# Substitutions in a minibinder against a PadR family regulator

The target is a PadR family transcriptional regulator from Eubacteriales, possibly a single domain of the protein.

Target sequence: MYIDMDCPCQGKNLDKLLQPLILCILARGQDMHGFAIIKEIAKVPRFEDKVPDATGVYRYLKKMEGSGLLTSKWELDEEDDAGKPKRVFSITAQGRGCLANWSLALVDYEKYIHQLVEMINESV

Its site spans two helices, one bearing F35, I38 and K39, the other A54, T55, Y58, R59 and K62. The loop between them contributes V51, and a neighbouring strand and loop supply K84 to R87.

The starting binder has 66 residues and three helices: QKSFDLDASDEKLIKAIKEQLEKHIRENGFSEEIRELYQKLKQEKNYKKKIYELDQAMIIIADELD

A model of the two together, with the target as the first chain:
């Protein structure tokens, strides 16, 4: 019996697919800052009310903006109690095109995952 | 959502992100700027201001990790 069943065998290192998830959240018609995006990610059942890696999410936002999938601007709160702006992210037309491509790619990925599960079940 | 509407789940999220940040500081070290932002975040009692400081801290951390 394999005695080390902790991290890899329980799927902890599976890709969370944050790029298409972030695009989907922003494509729903709302511009939002990073905290609001994290709040929406935390609602997805896959995360089970766990808070996603916040630094990872912000790194994705930065990279996606650099790739043209998102844009951002600094907004000041009109009630300016803190005197500090926040960065608000928006999906671009290129980002919407990327999201459409993700739909096709994920359909193919789903088929592979299904095949792999069948192969594993036949091997145990 | 453009405006901040705070509720009880926001407090839990802020606490969890603060714990992630503390772990990251302990394991990796940070610039003095990030340490100062973390101290402000710990001491701030206004949740709206906490969210603003959290956003700022995470943006700076993302830049430093690159």

All structures and outcomes here are computational predictions, not measurements. Each trial is compared with the working design, the best so far.

## Trial 1: D63E

Binder D63, in helix 3, forms a salt bridge with target K62. Lengthening it to glutamate is predicted to be neutral. E63 only grazes target K62 and R87, so this bridge appears dispensable.

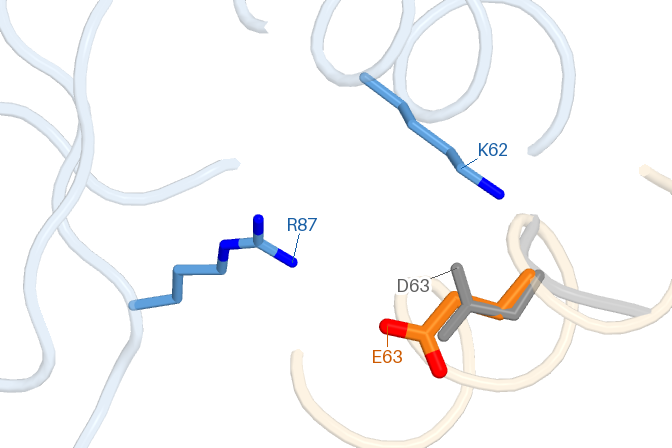
D63E beside target K62 and R87, with the old side chain gray, the new one orange and target residues blue. Throughout, dashed lines are the polar contacts of just the one model drawn; the text follows the consensus of the predictions, so the two can differ.

## Trial 2: K49A and L65F

In helix 3, binder K49 rests against target A82, and L65 against target T55 and R59. The modelled interaction is essentially unchanged. A49 hardly reaches A82, F65 keeps only R59, and binder D66 loses its bridge to R59, suggesting some slack at these edges.

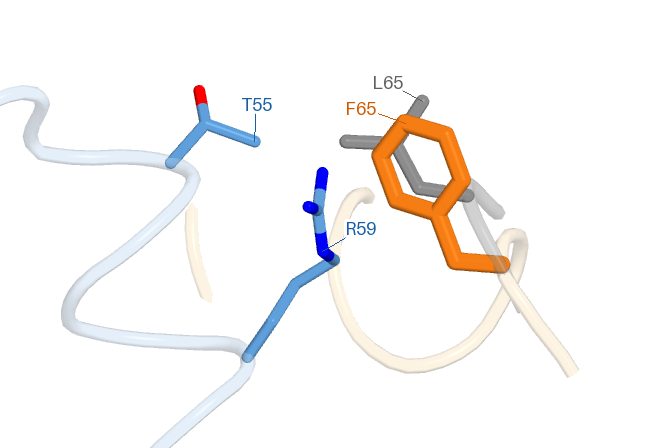
L65F with target T55 and R59.

## Trial 3: Q1N

The binder's terminal Q1 makes a backbone hydrogen bond to target Q30. Asparagine performs about equally in silico. It merely brushes Q30, and a bond from a presumably mobile terminus may be worth little.

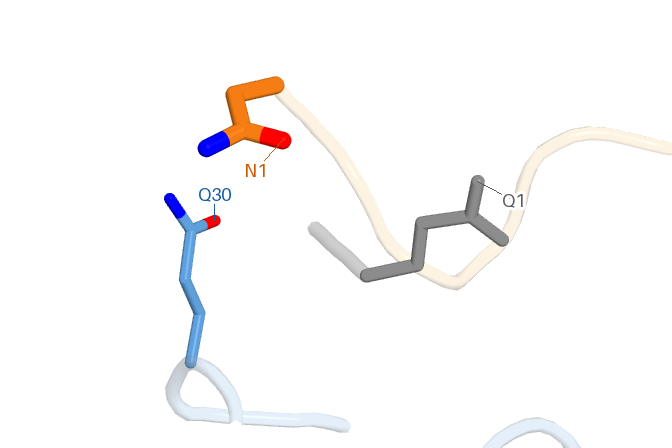
Q1N near target Q30, with the old binder superimposed on the new pose.

## Trial 4: A16T and I51T

Binder A16, in helix 1, touches target V51, while binder I51, in helix 3, touches target F35. The threonine pair is predicted to be neutral. T16 has no stable contact, but T51 still meets F35, perhaps through its methyl group. Binder H24 gains a hydrogen bond to target D53.

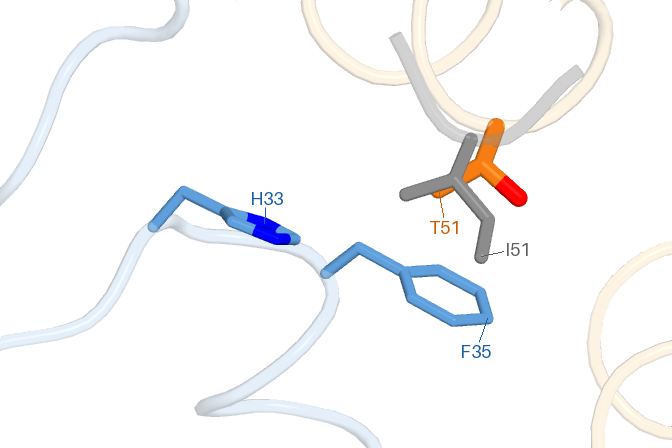
I51T with target H33 and F35.

## Trial 5: A16F and M58N

Binder A16 lies against target V51, and M58, in helix 3, against target A54 and Y58. Substituting both leaves the modelled interaction about as strong. The contacts survive, and N58 adds hydrogen bonds to target T55, which may only repay the cost of removing water from its amide.

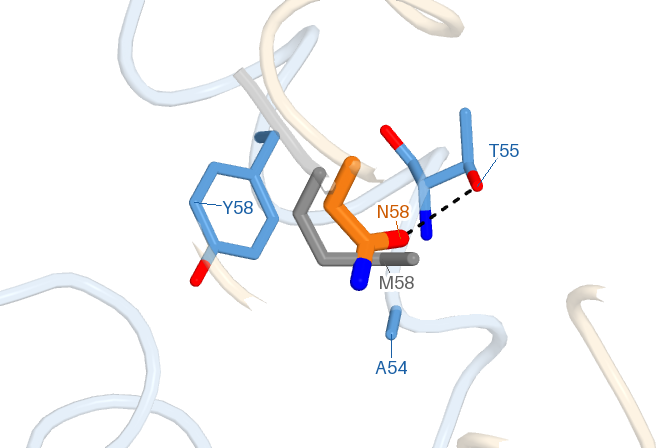
M58N with target A54, T55 and Y58.

## Trial 6: K48P and E53K

In helix 3, binder K48 grazes target E79, and E53 forms a salt bridge with target K84. The predicted effect is negligible. P48 skims target D80 and K53 finds no steady partner, so the lost bridge probably contributes little.

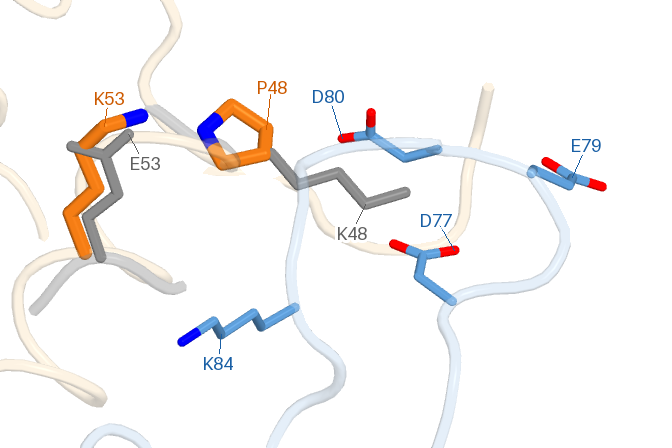
K48P and E53K near target D77, E79, D80 and K84.

## Trial 7: F4Y and L65F

Binder F4, in the opening loop, leans on target H33, and L65 on target T55 and R59. The variant matches the working design in silico. Y4 loses its hold, F65 scarcely reaches R59, and binder D66 again gives up R59. These contacts seem secondary.

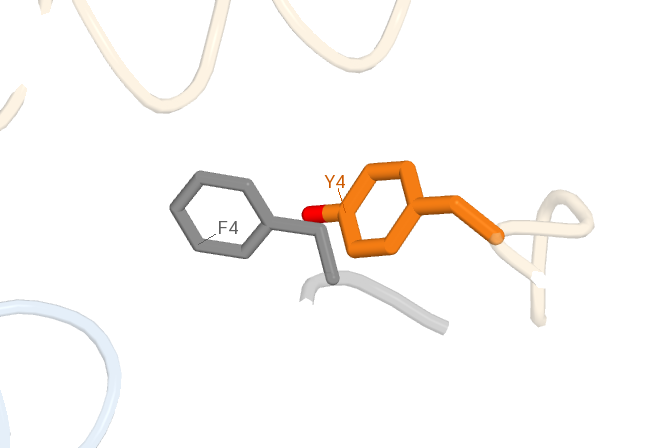
F4Y, with the old binder superimposed on the new pose and no target residue close enough to draw.

## Trial 8: Y52F

Binder Y52, in helix 3, lightly touches target K84 and K86. Removing its hydroxyl is predicted to be neutral. F52 settles against target K84, P85 and K86; lysine's carbon chain can accommodate a ring, but the closer contact brings no evident gain.

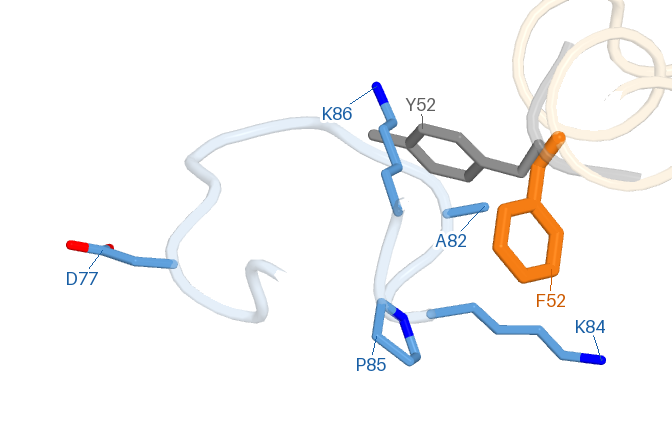
Y52F with target K84, P85 and K86.

## Trial 9: F4Y

Here binder F4, which contacts target H33, becomes tyrosine alone. The modelled interaction holds steady. Y4 again has no lasting partner, supporting the inference that the H33 contact is optional.

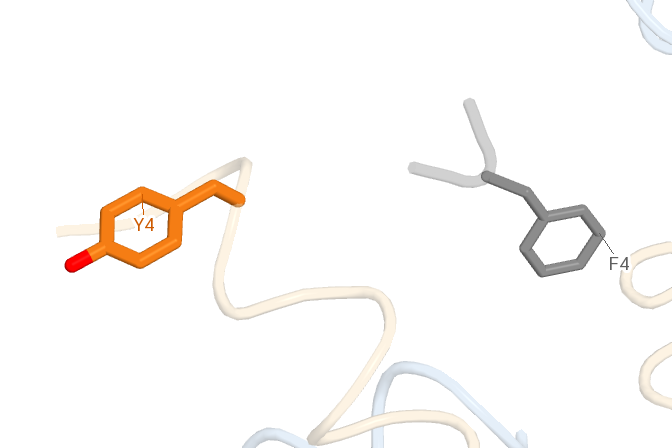
F4Y alone, with the old binder superimposed on the new pose and no target residue within drawing range.

## Trial 10: A16K and K48R

Binder A16 touches target V51, and binder K48 grazes target E79. In silico, the substitutions make no appreciable difference. K16 brushes target E48, D49 and V51, and R48 brushes target E79 and D80. Neither forms a salt bridge, so nearby opposite charge seems insufficient.

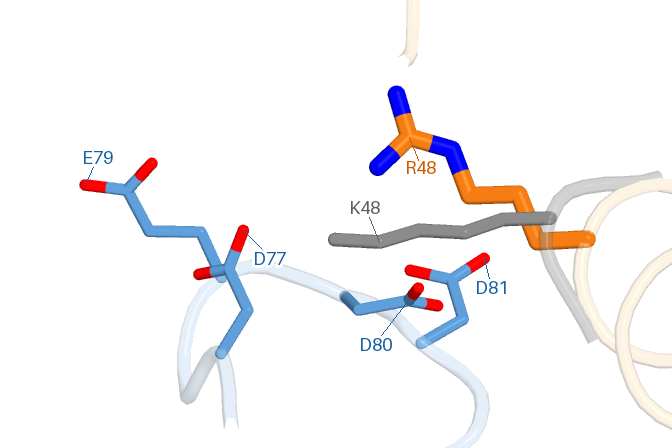
K48R near target D77, E79, D80 and D81.

## Trial 11: L65I

Binder L65 sits against target T55 and R59. Its isomer is predicted to be neutral. I65 retains only R59, suggesting that the end of helix 3 accepts different hydrophobic shapes. The starting sequence is still the working design.

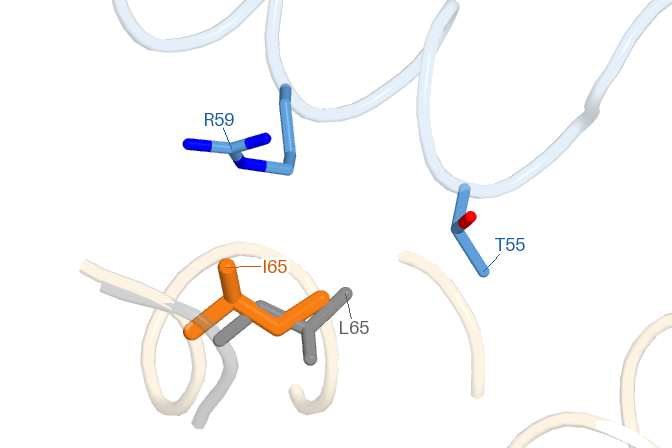
L65I with target T55 and R59.

## Trial 12: I17V

Binder I17, in helix 1, nestles against target F35, I38 and A54. Valine, one carbon smaller, outperforms it in silico by a large margin and is carried forward.

V17 keeps only F35. Binder L6 gains contact with target K39, while binder Q20 loses its hydrogen bond to the backbone of target V51. These contacts do not explain the gain, though a smaller side chain may let the helix seat more comfortably.

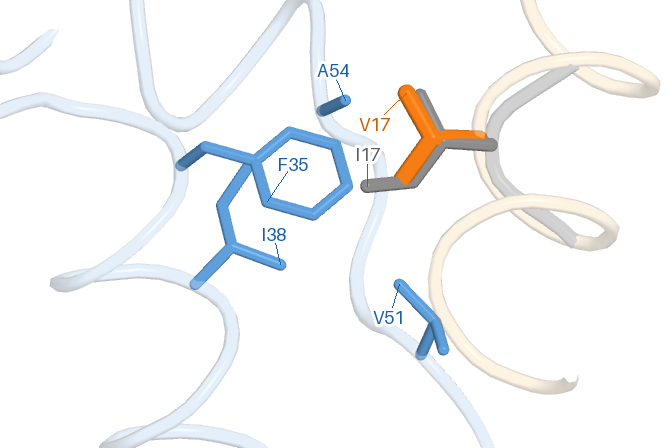
I17V with target F35, I38, V51 and A54.

## Trial 13: D66Q

The binder's last residue, D66, forms salt bridges with target R59 and K62. With glutamine, the modelled interaction gets weaker, and aspartate stays. Q66 still touches K62 but bridges neither, and binder L6 leaves target K39. Since losing the R59 bridge was tolerated earlier, the K62 bridge or the negative charge itself probably matters more.

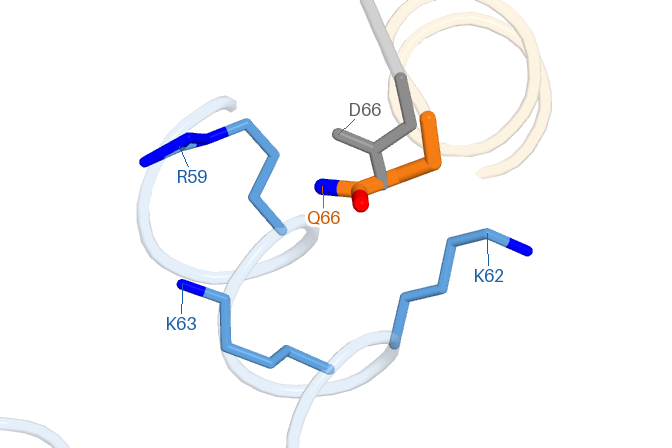
D66Q with target R59, K62 and K63.

## Trial 14: F4N and S9L

Binder F4 contacts target H33, whereas S9, in helix 1, has no steady partner. The pair is predicted to be beneficial and joins the working design.

N4 makes no stable contact, but L9 lies against target K39 and K43, plausibly covering their carbon chains. Binder D7 gains a salt bridge to K39, and binder K12 engages target V51 and the D49 backbone. Binder L6 and I14 lose target K39 and F35, respectively. Neither substitution is tested alone, so the credit belongs to the pair.

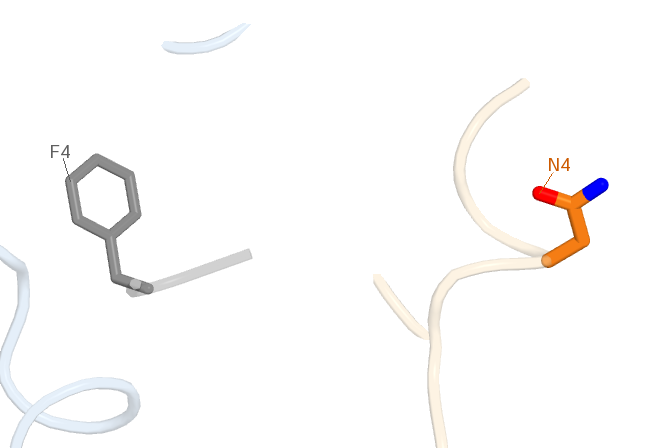
F4N, with the old binder superimposed on the new pose and no target residue near enough to show.

## Trial 15: L9V and Y52H

Binder L9 covers target K39 and K43, and Y52 now rests on target K84 and K86. This variant underperforms severely in silico and is dropped. H52 retains both partners, but V9 has none; binder D7 also loses its K39 bridge, and K12 leaves target V51. Valine may be too short, although histidine could share the blame.

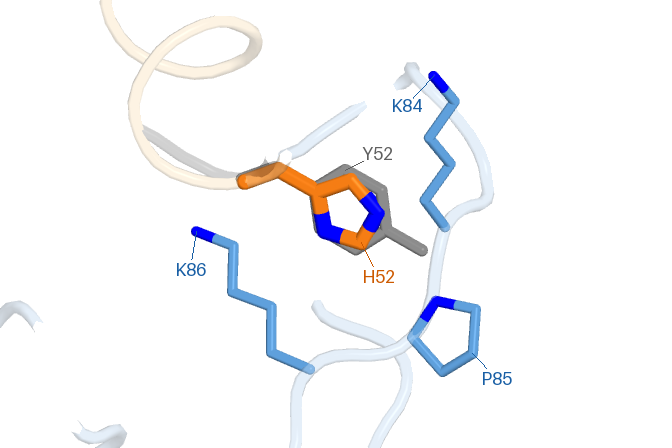
Y52H with target K84, P85 and K86.

## Trial 16: D10S

Binder D10, in helix 1, lies against target K39 and forms a salt bridge with it. Serine is predicted to be neutral. S10 hydrogen-bonds to K39 instead, which may suffice while binder D7 supplies an opposite charge.

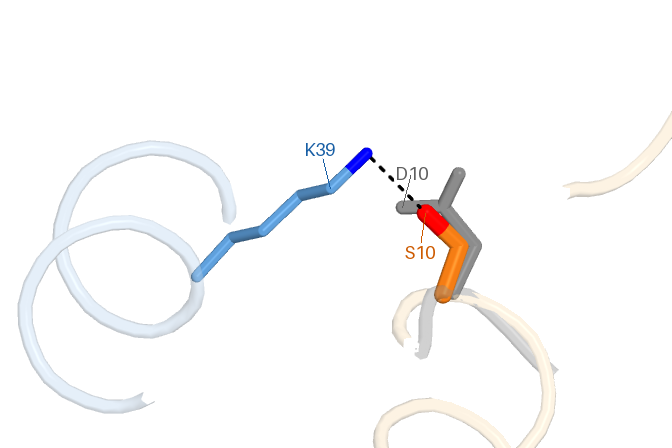
D10S with target K39.

## Trial 17: N4F and E53Y

Neither binder N4 nor E53 has a steady target contact in the working design. With aromatic residues at both, the modelled interaction stays level. Neither ring finds a partner. That F4 can return without evident cost hints that L9 drove the gain in trial 14.

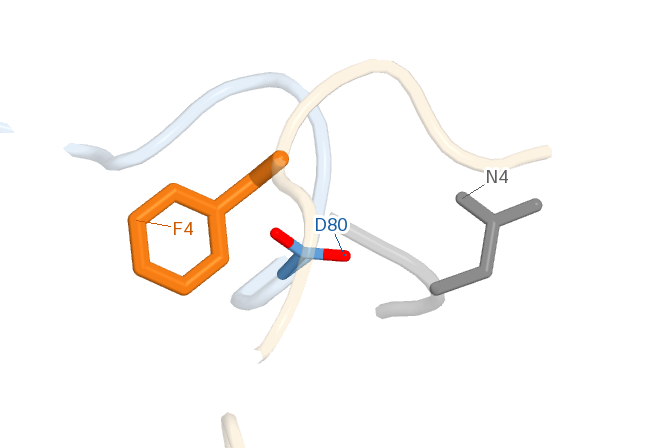
N4F near target D80, with the old binder superimposed on the new pose.

## Trial 18: K2N

Binder K2, in the opening loop, has no lasting contact with the target. Asparagine performs comparably in silico. It too stays unengaged, as expected for a position outside the interface.

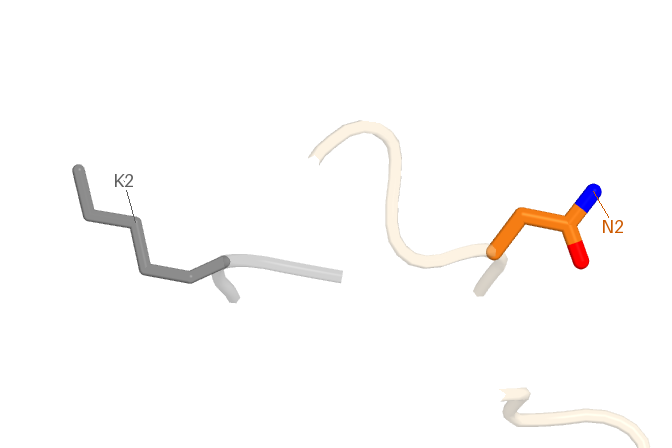
K2N, with the old binder superimposed on the new pose and no target residue close enough to draw.

## Trial 19: M58Q and L65F

Binder M58 fits against target A54, T55 and Y58, and L65 against target R59. The combination is predicted to be deleterious and is not kept. Q58 retains A54 and Y58 and hydrogen-bonds to T55, while F65 retains R59. Burying an amide may be costly, but M58N and L65F were each tolerated in earlier pairs, so the cause remains unresolved.

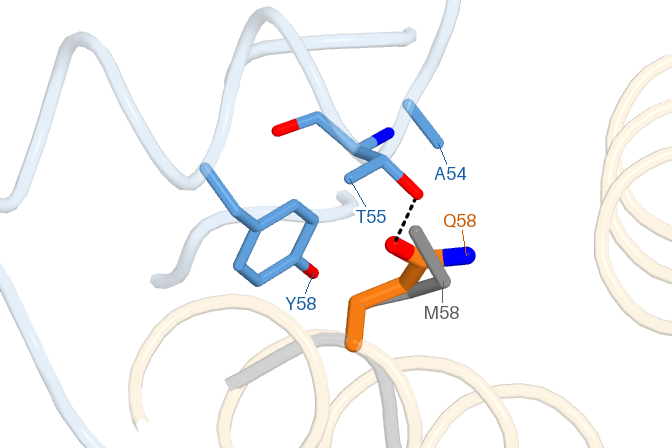
M58Q with target A54, T55 and Y58.

## The final design

The best design carries F4N, S9L and I17V. It far outperforms the start in silico, and its interface is modelled with confidence.

Final sequence: QKSNDLDALDEKLIKAVKEQLEKHIRENGFSEEIRELYQKLKQEKNYKKKIYELDQAMIIIADELD

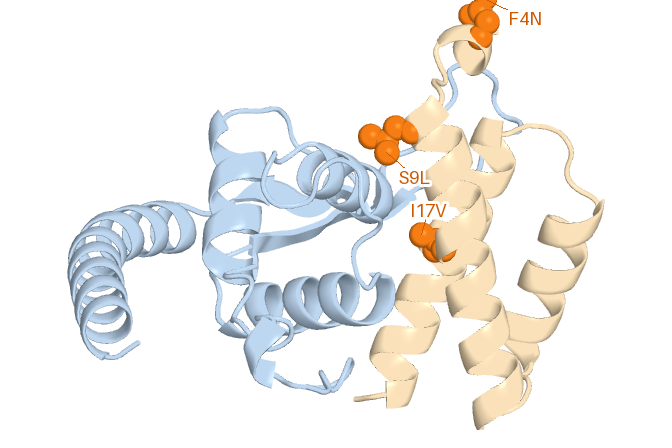
The final complex, with the target pale blue, the binder pale orange and the substituted side chains as orange spheres.

## What the target wants

The predictions favor a hydrophobic face around target F35, supplied by binder L13, V17, I51 and L54, with valine strongly preferred to isoleucine at 17. Leucine at binder position 9 appears suited to reaching target K39 and K43, with D7 and D10 as polar partners for K39.

Binder M58, I59 and A62 provide nonpolar cover for target Y58. Binder Q20 hydrogen-bonds to the backbone of target P52 and A54, and D55 to Y58 and the backbone of G34 and F35. Of these, only position 58 is varied, so the other roles are inferred from structure alone.

The predictions also favor an acid at binder position 66, facing target K62, and accept tyrosine or phenylalanine at 52. They argue against neutralizing D66 and against the pairs L9V with Y52H and M58Q with L65F. Binder positions 1, 2, 4, 16, 48, 49 and 53 appear permissive, and added hydrogen bonds or nearby charges do not by themselves promise stronger predicted binding.